Biochemist: The target is an HTH arsR-type domain-containing protein from Chloroflexota.

Target sequence: MSSPIIKLSELLTCMSQPARIQILLGIGTQEACVCHLEAALGMSQASISQHLMILRKSNLVVTRRDGRHIFYSLGKPALLDVYKLVAITYGIDLNGLENLTFTPIPDCPCPQCNIEADQK

Starting minibinder: SPIIKKAIIAAVKKGDDEALIAAMAAAVAEEPNEETIEDALDTVTAATEEEERRRGLSPRQRERSARWRFERRELFFEGLLDLIQ

This is the structural model for those sequences.
Amino acid sequence: MSSPIIKLSELLTCMSQPARIQILLGIGTQEACVCHLEAALGMSQASISQHLMILRKSNLVVTRRDGRHIFYSLGKPALLDVYKLVAITYGIDLNGLENLTFTPIPDCPCPQCNIEADQK
Amino acid sequence: SPIIKKAIIAAVKKGDDEALIAAMAAAVAEEPNEETIEDALDTVTAATEEEERRRGLSPRQRERSARWRFERRELFFEGLLDLIQ
């Protein structure tokens, strides 16, 4: 059992890594597979998968498995308000960095990208 | 790869999850198949059991650790599976 301060510190530390910020903001209120995140964020699949494993272990993202595909979403979307509040307070512009997986991409198994053949 | 297996074992001993995940991802990148995933995860399990034995965990502690190792294995398997899709 760790103290509330230690738990908060560990969570904030996990959230503060730049690639993880990009991933969490990019997913936003949607769900996405790694290939969608790769296309939307311009990060390698290897980097995204590694960060997602860390984020999942910390309960910051949750998964839904559909056959061979894993779809990631935020466990608590209110988490995004933490980033927004910090950004507003310190004059940091997050415009263009949020909900990047909302836009469909070709050959992506995510529900929003494959409306016609979203099946296993 | 013997070098990557050593990195996995070292990361387990340190309790460094980021290093562990990076080492497993490197192994899968070299040979992207499920057999490589299973081999990496077996290495993690063996190293974790060795650390538990070195630390002298009680039977109750080992039972709890076994459940946690199973859940961790599932989490890592799913994450590593993304690398070979």
């Amino acid at each position: 059992m760790s103290s509330p301060i230690i738990k908060l510190s560990e969570l904030l530390t996990c959230m503060s890594q730049p690639a993880r910020i990009q991933i969490l903001l990019g997913i936003g209120t949607q769900e996405a597979c790694v290939c969608h995140l790769e296309a939307a964020l311009g990060m390698s699949q290897a980097s995204i998968s590694q960060h997602l494993m860390i984020l999942r272990k910390s309960n910051l993202v949750v998964t839904r498995r559909d056959g061979r595909h894993i779809f990631y979403s935020l466990g608590k979307p209110a988490l995004l308000d933490v980033y927004k509040l910090v950004a507003i307070t310190y004059g940091i512009d997050l415009n263009g960095l949020e909900n990047l997986t909302f836009t469909p991409i070709p050959d992506c198994p995510c529900p929003q990208c494959n409306i016609e053949a979203d099946q296993k | 790869s013997p070098i990557i297996k050593k990195a996995i074992i070292a990361a387990v001993k340190k309790g460094d999850d980021e290093a562990l995940i990076a080492a497993m991802a490197a192994a899968v990148a070299e040979e992207p198949n499920e057999e490589t995933i299973e081999d990496a995860l077996d290495t993690v399990t063996a190293a974790t059991e060795e650390e538990e034995r070195r630390r002298g965990l009680s039977p109750r502690q080992r039972e709890r650790s076994a459940r946690w190792r199973f859940e961790r294995r599932e989490l890592f398997f799913e994450g590593l599976l993304d690398l070979i899709q």

All the structures and outcomes we discuss are computational predictions, not measurements.

The first mutant changes binder Leu81, which grazes target Arg65, to Asp. In what direction, if any, would that move predicted binding?

Structural biologist: Sharply downward, with no reliable pose. So light a contact doesn't explain that, though the leucine may support the binder's own fold. We keep the starting design.

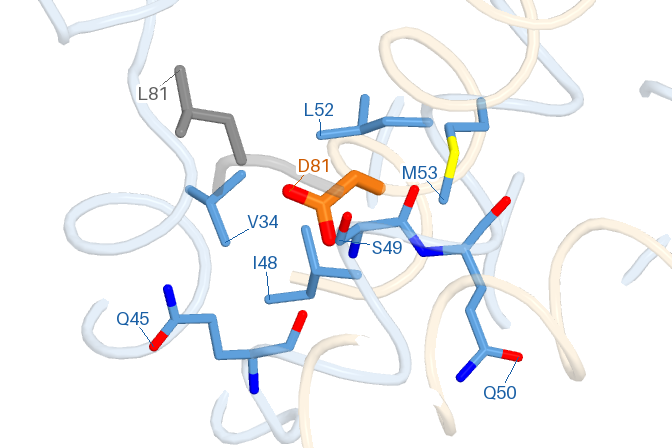
Leu81 to Asp, overlaid on the starting pose near target Val34, Gln45 and Ser49, with old side chains gray, new ones orange and target residues blue. Only one of the repeated predictions is pictured each time, with dashes for its possible hydrogen bonds; the description keeps to bonds found in a majority of the models.

Biochemist: Binder Leu83 rests against target Ala46 and Ser49. What happens to binding in the Leu83 to Arg mutant?

Structural biologist: It likely drops steeply, and the binder's placement becomes uncertain. A long, charged side chain probably suits this small patch poorly.

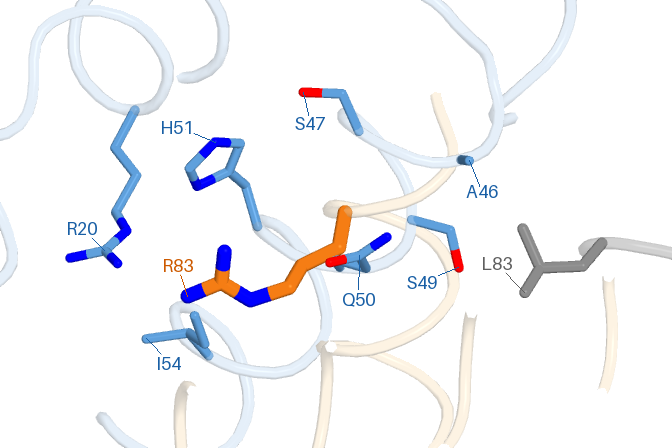
Leu83 to Arg, overlaid on the starting pose near target Ala46 and Ser49.

Biochemist: Binder Leu80 touches target Met53, while binder Asp82 touches target Val34 and hydrogen-bonds to Tyr72 and, through a backbone bond, Gln45. Which way do Leu80 to Phe and Asp82 to Glu together push predicted binding?

Structural biologist: Downward, without a dependable pose. Both side chains grow, so crowding is plausible, but I can't separate their effects.

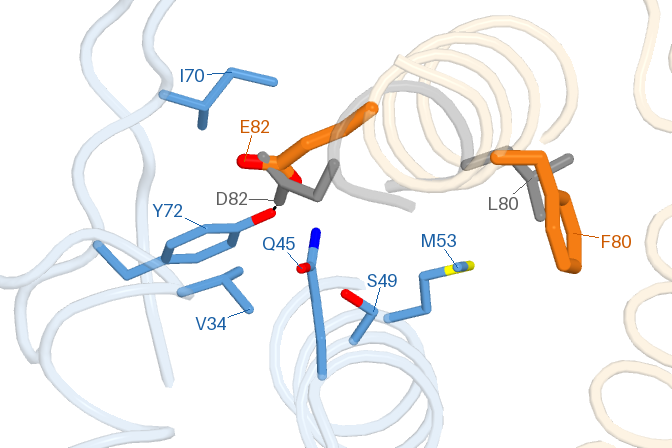
Leu80 to Phe and Asp82 to Glu, with target Val34, Met53 and Tyr72.

Biochemist: Binder Ile21 meets target Gln50, Met53 and Ile54. Where would Ile21 to Ser, paired with Leu81 to Gln at the light Arg65 contact, move binding?

Structural biologist: Far downward in the prediction, and no convincing pose emerges. Both edits trade a hydrophobic side chain for a polar one, and either could be responsible.

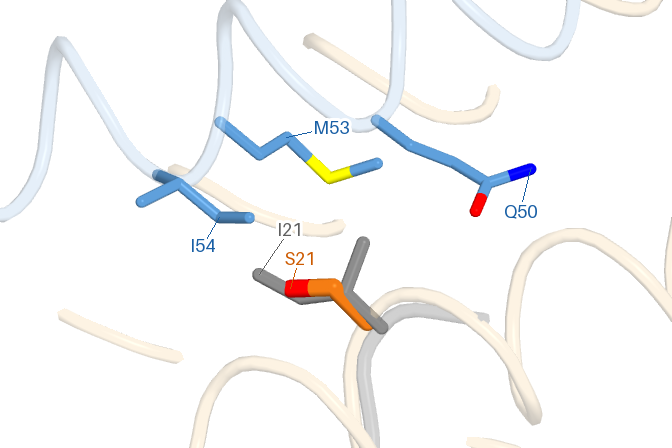
Ile21 to Ser, overlaid on the starting pose beside target Gln50, Met53 and Ile54.

Biochemist: Binder Leu75 lies against target Met53, Arg56 and Lys57, and binder Phe76 brushes Met53. What happens with Leu75 to Ile plus Phe76 to Tyr?

Structural biologist: Binding likely goes up, and this becomes the current lead. Ile75 keeps all three contacts, and Tyr76 settles against Lys57. Binder Arg72 also meets Lys57 despite their like charges, while Asp17 loses its packing there and Asp82 its bond to Gln45. The pair may simply fit better, but neither edit earns credit alone.

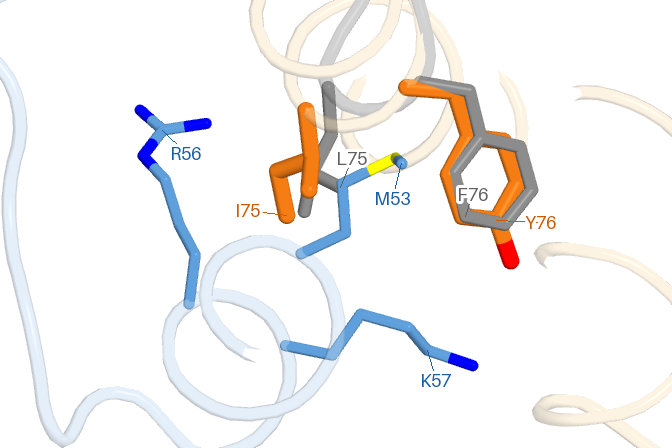
Leu75 to Ile and Phe76 to Tyr, with target Met53, Arg56 and Lys57.

Biochemist: Binder Gly79 makes a backbone hydrogen bond to target Ser49. In which direction does Gly79 to Ile push predicted binding?

Structural biologist: Steeply downward, leaving no trustworthy pose. Glycine probably lets this helix approach the target closely, with no room for a branched side chain.

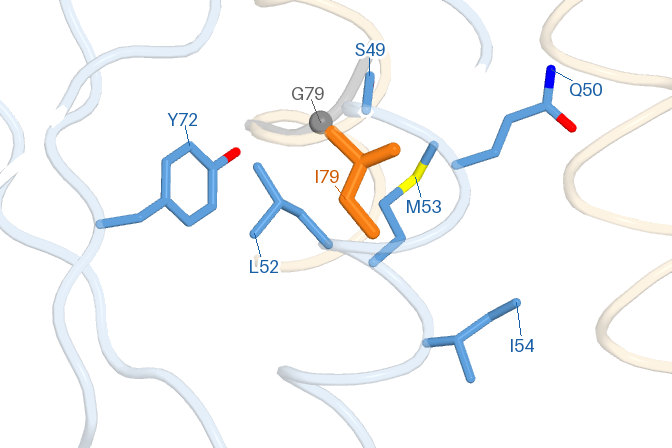
Gly79 to Ile, overlaid on the lead's pose near target Ser49 and Met53.

Biochemist: Binder Glu18 forms a salt bridge with target Arg20 and touches Ile54. Where would Glu18 to Ala, combined with Gly79 to Ile at the Ser49 contact, move binding?

Structural biologist: Far downward, by prediction, and the pose is again unresolved. Alanine cannot form that bridge, but Ile79 was damaging by itself, so we learn little about Glu18.

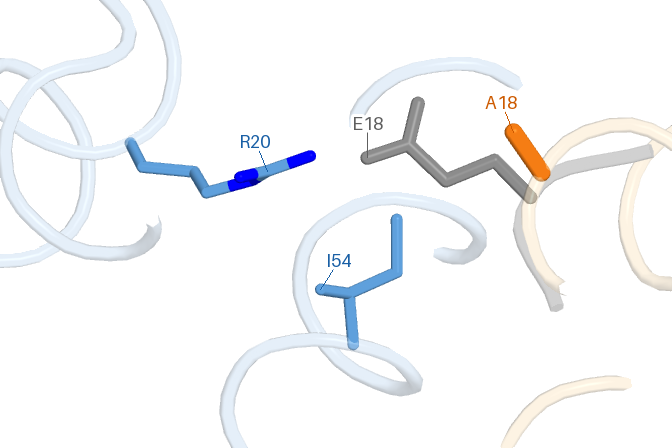
Glu18 to Ala, overlaid on the lead's pose beside target Arg20 and Ile54.

Biochemist: Binder Asp17 has a salt bridge with target Lys57. What happens in the Asp17 to Gly mutant?

Structural biologist: Binding likely goes down. Glycine only skims Lys57, so the lost charge pair is the probable cause, perhaps along with a less stable helix.

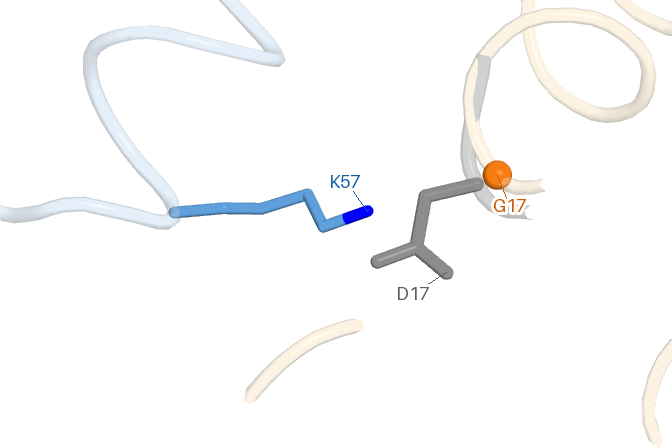
Asp17 to Gly, with target Lys57.

Biochemist: Binder Glu78 makes a salt bridge with target Arg56, hydrogen-bonds to Thr63 and touches Ile70. Which way does Glu78 to Arg push predicted binding?

Structural biologist: Strongly downward, with no settled pose. Reversing the charge presumably sets up repulsion with target Arg56 and nearby Arg65.

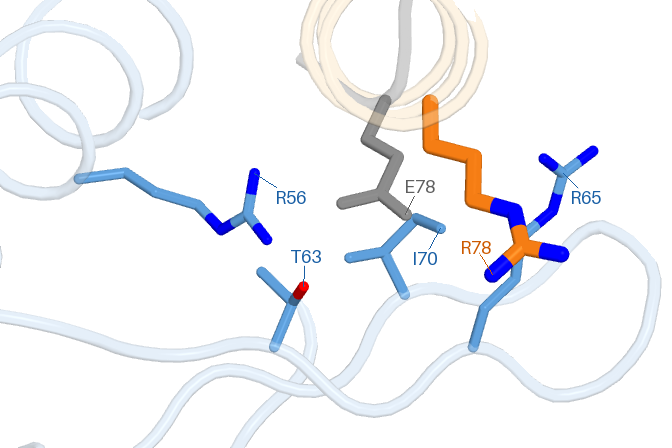
Glu78 to Arg, overlaid on the lead's pose among target Arg56, Thr63, Arg65 and Ile70.

Biochemist: Binder Thr48 has no consistent target contact, while Gly79 bonds to target Ser49. Where would Thr48 to Asn with Gly79 to Leu move predicted binding?

Structural biologist: A long way down, and the binder can't be placed reliably. I suspect bulk at position 79 again, though the edits aren't separated.

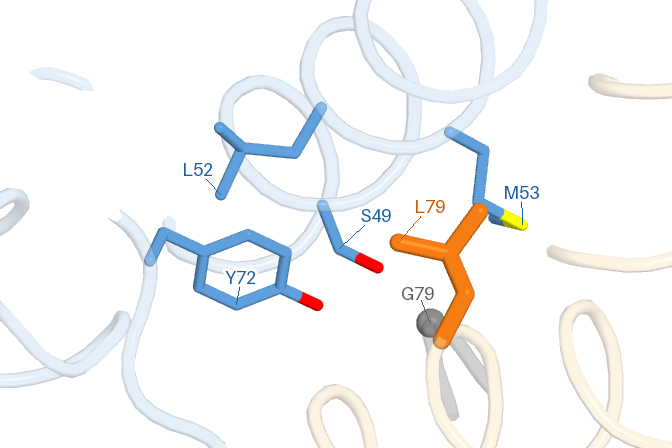
Gly79 to Leu, overlaid on the lead's pose near target Ser49, Leu52 and Met53.

Biochemist: What happens to binding with Ile21 to Val, where the binder meets target Gln50, Met53 and Ile54?

Structural biologist: It likely goes up, making this the current lead. Valine keeps all three contacts. Binder Asp17 and Trp68 now lie against target Lys57, while Tyr76 leaves it. A smaller side chain that stays hydrophobic may let the helices seat better.

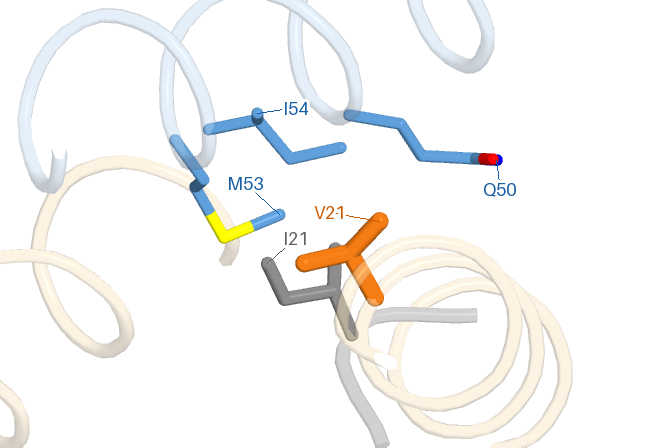
Ile21 to Val, with target Gln50, Met53 and Ile54.

Biochemist: Binder Ile75 now touches target Met53 and Arg56. In which direction does Ile75 to Leu, restoring the original residue, push predicted binding?

Structural biologist: Downward. Leucine reaches Lys57 as well, but binder Trp68 loses its contact there. Isoleucine's shape seems to suit this arrangement better, so it stays.

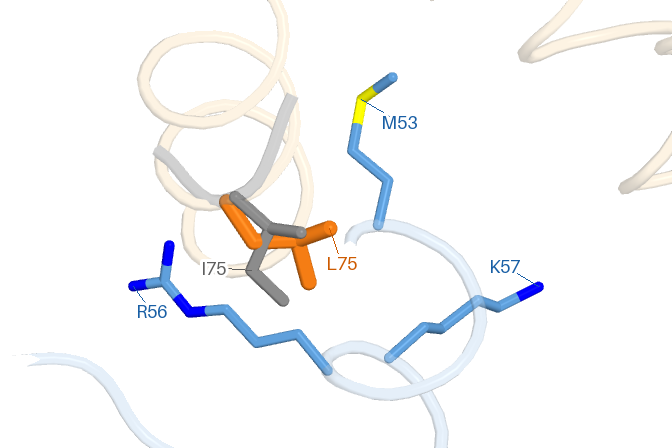
Ile75 to Leu, with target Met53, Arg56 and Lys57.

Biochemist: Binder Leu80 sits against target Met53. In what direction, if any, would Leu80 to Met move predicted binding?

Structural biologist: Sharply downward. Methionine still touches Met53, while binder Trp68 parts from target Lys57. Those contacts hardly explain so large a drop, though leucine's compact, branched shape may matter.

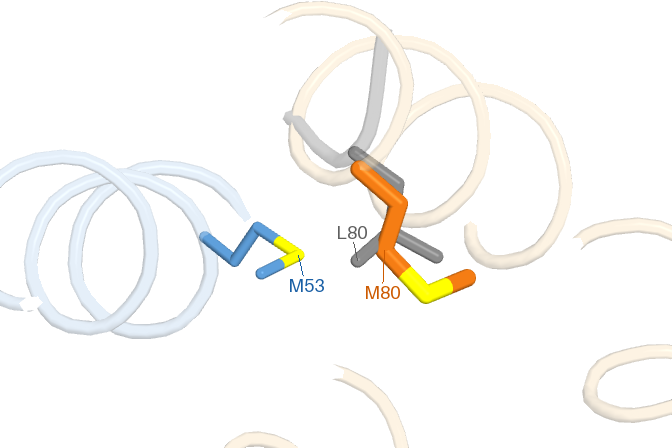
Leu80 to Met, with target Met53.

Biochemist: Binder Tyr76 also leans on target Met53 now. What happens in the Tyr76 to Trp mutant?

Structural biologist: Binding likely falls a great deal, and no firm pose remains. The double ring may be too large for a space that accepts phenylalanine or tyrosine.

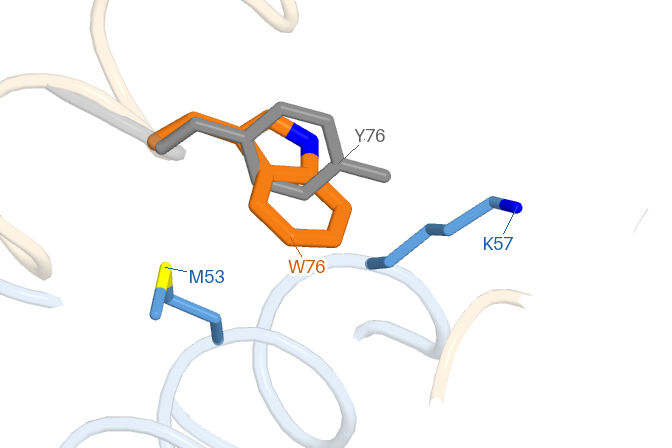
Tyr76 to Trp, overlaid on the lead's pose beside target Met53 and Lys57.

Biochemist: Binder Asp82 touches target Val34 and hydrogen-bonds to Tyr72. Which way does Asp82 to Pro push predicted binding?

Structural biologist: Upward, so this becomes the current lead. Proline keeps the Val34 contact without the hydrogen bond. Binder Glu78 gains packing against target Thr63 but loses its Arg56 salt bridge, and Ile75 leaves Met53. A compact, nonpolar ring may suit Val34, and proline is easier to accommodate near a helix's end.

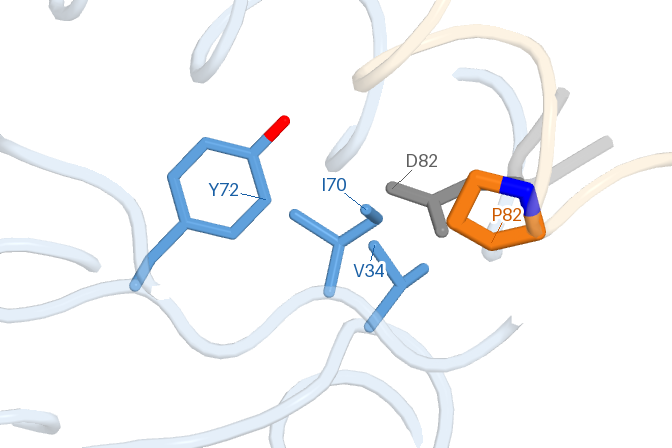
Asp82 to Pro, with target Val34, Ile70 and Tyr72.

Biochemist: Binder Ile75 rests on target Arg56, and binder Phe77 just reaches target Arg65. Where would Ile75 to Glu with Phe77 to Glu move predicted binding?

Structural biologist: Far downward. Glu75 still touches Arg56 and Glu77 grazes Arg65, but neither forms a salt bridge. The pair probably gives up hydrophobic packing for little return, though I can't divide the blame.

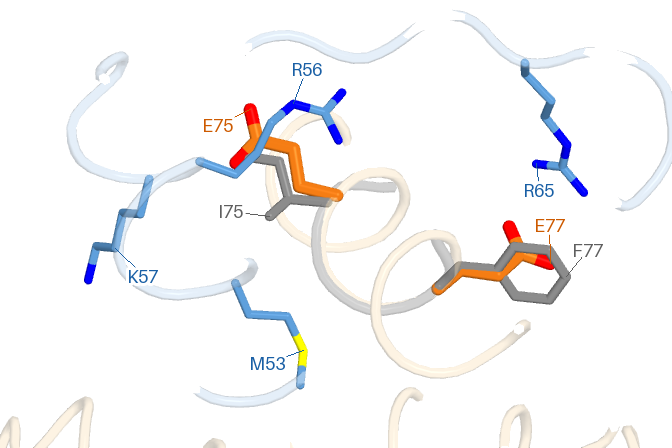
Ile75 to Glu and Phe77 to Glu, with target Met53, Arg56, Lys57 and Arg65.

Biochemist: Which design is best overall?

Structural biologist: The one carrying Ile21 to Val, Leu75 to Ile, Phe76 to Tyr and Asp82 to Pro. It is predicted to bind far better than the start, and its modelled interface is confident.

Final sequence: SPIIKKAIIAAVKKGDDEALVAAMAAAVAEEPNEETIEDALDTVTAATEEEERRRGLSPRQRERSARWRFERREIYFEGLLPLIQ

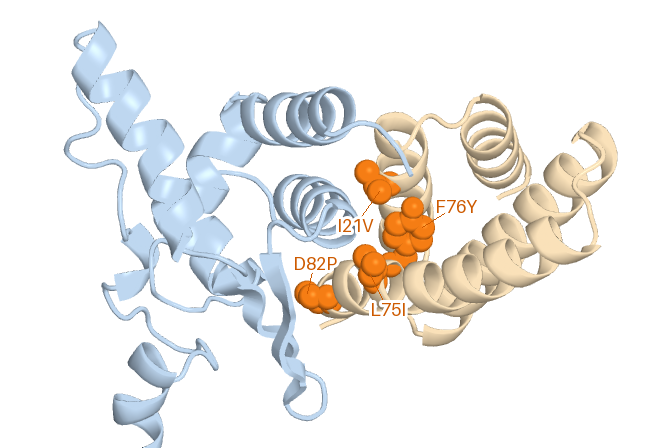
The final complex, target pale blue and binder pale orange, with side chains that differ from the start as orange spheres.

Biochemist: So what does this target want from a binder?

Structural biologist: The predictions favor closely fitted side chains from the binder's second and fourth helices. Binder Val21, Tyr76 and Leu80 surround target Met53, Ile75 meets Arg56, Pro82 meets Val34, and Leu83 covers Ala46 and Ser49. Leu81, which ends up against target Arg68 and Ile70, is best kept hydrophobic, and position 79 best left as glycine beside Ser49.

Around that core, they favor acidic residues: binder Asp17 for target Lys57, Glu78 near Thr63 and Arg56, and probably Glu18 for Arg20, although that was never tested alone. Avoid bulk at 79, tryptophan at 76, methionine at 80 and arginine at 78 or 83. And although the target offers many basic residues, swapping hydrophobic side chains for acids near them is predicted to weaken binding.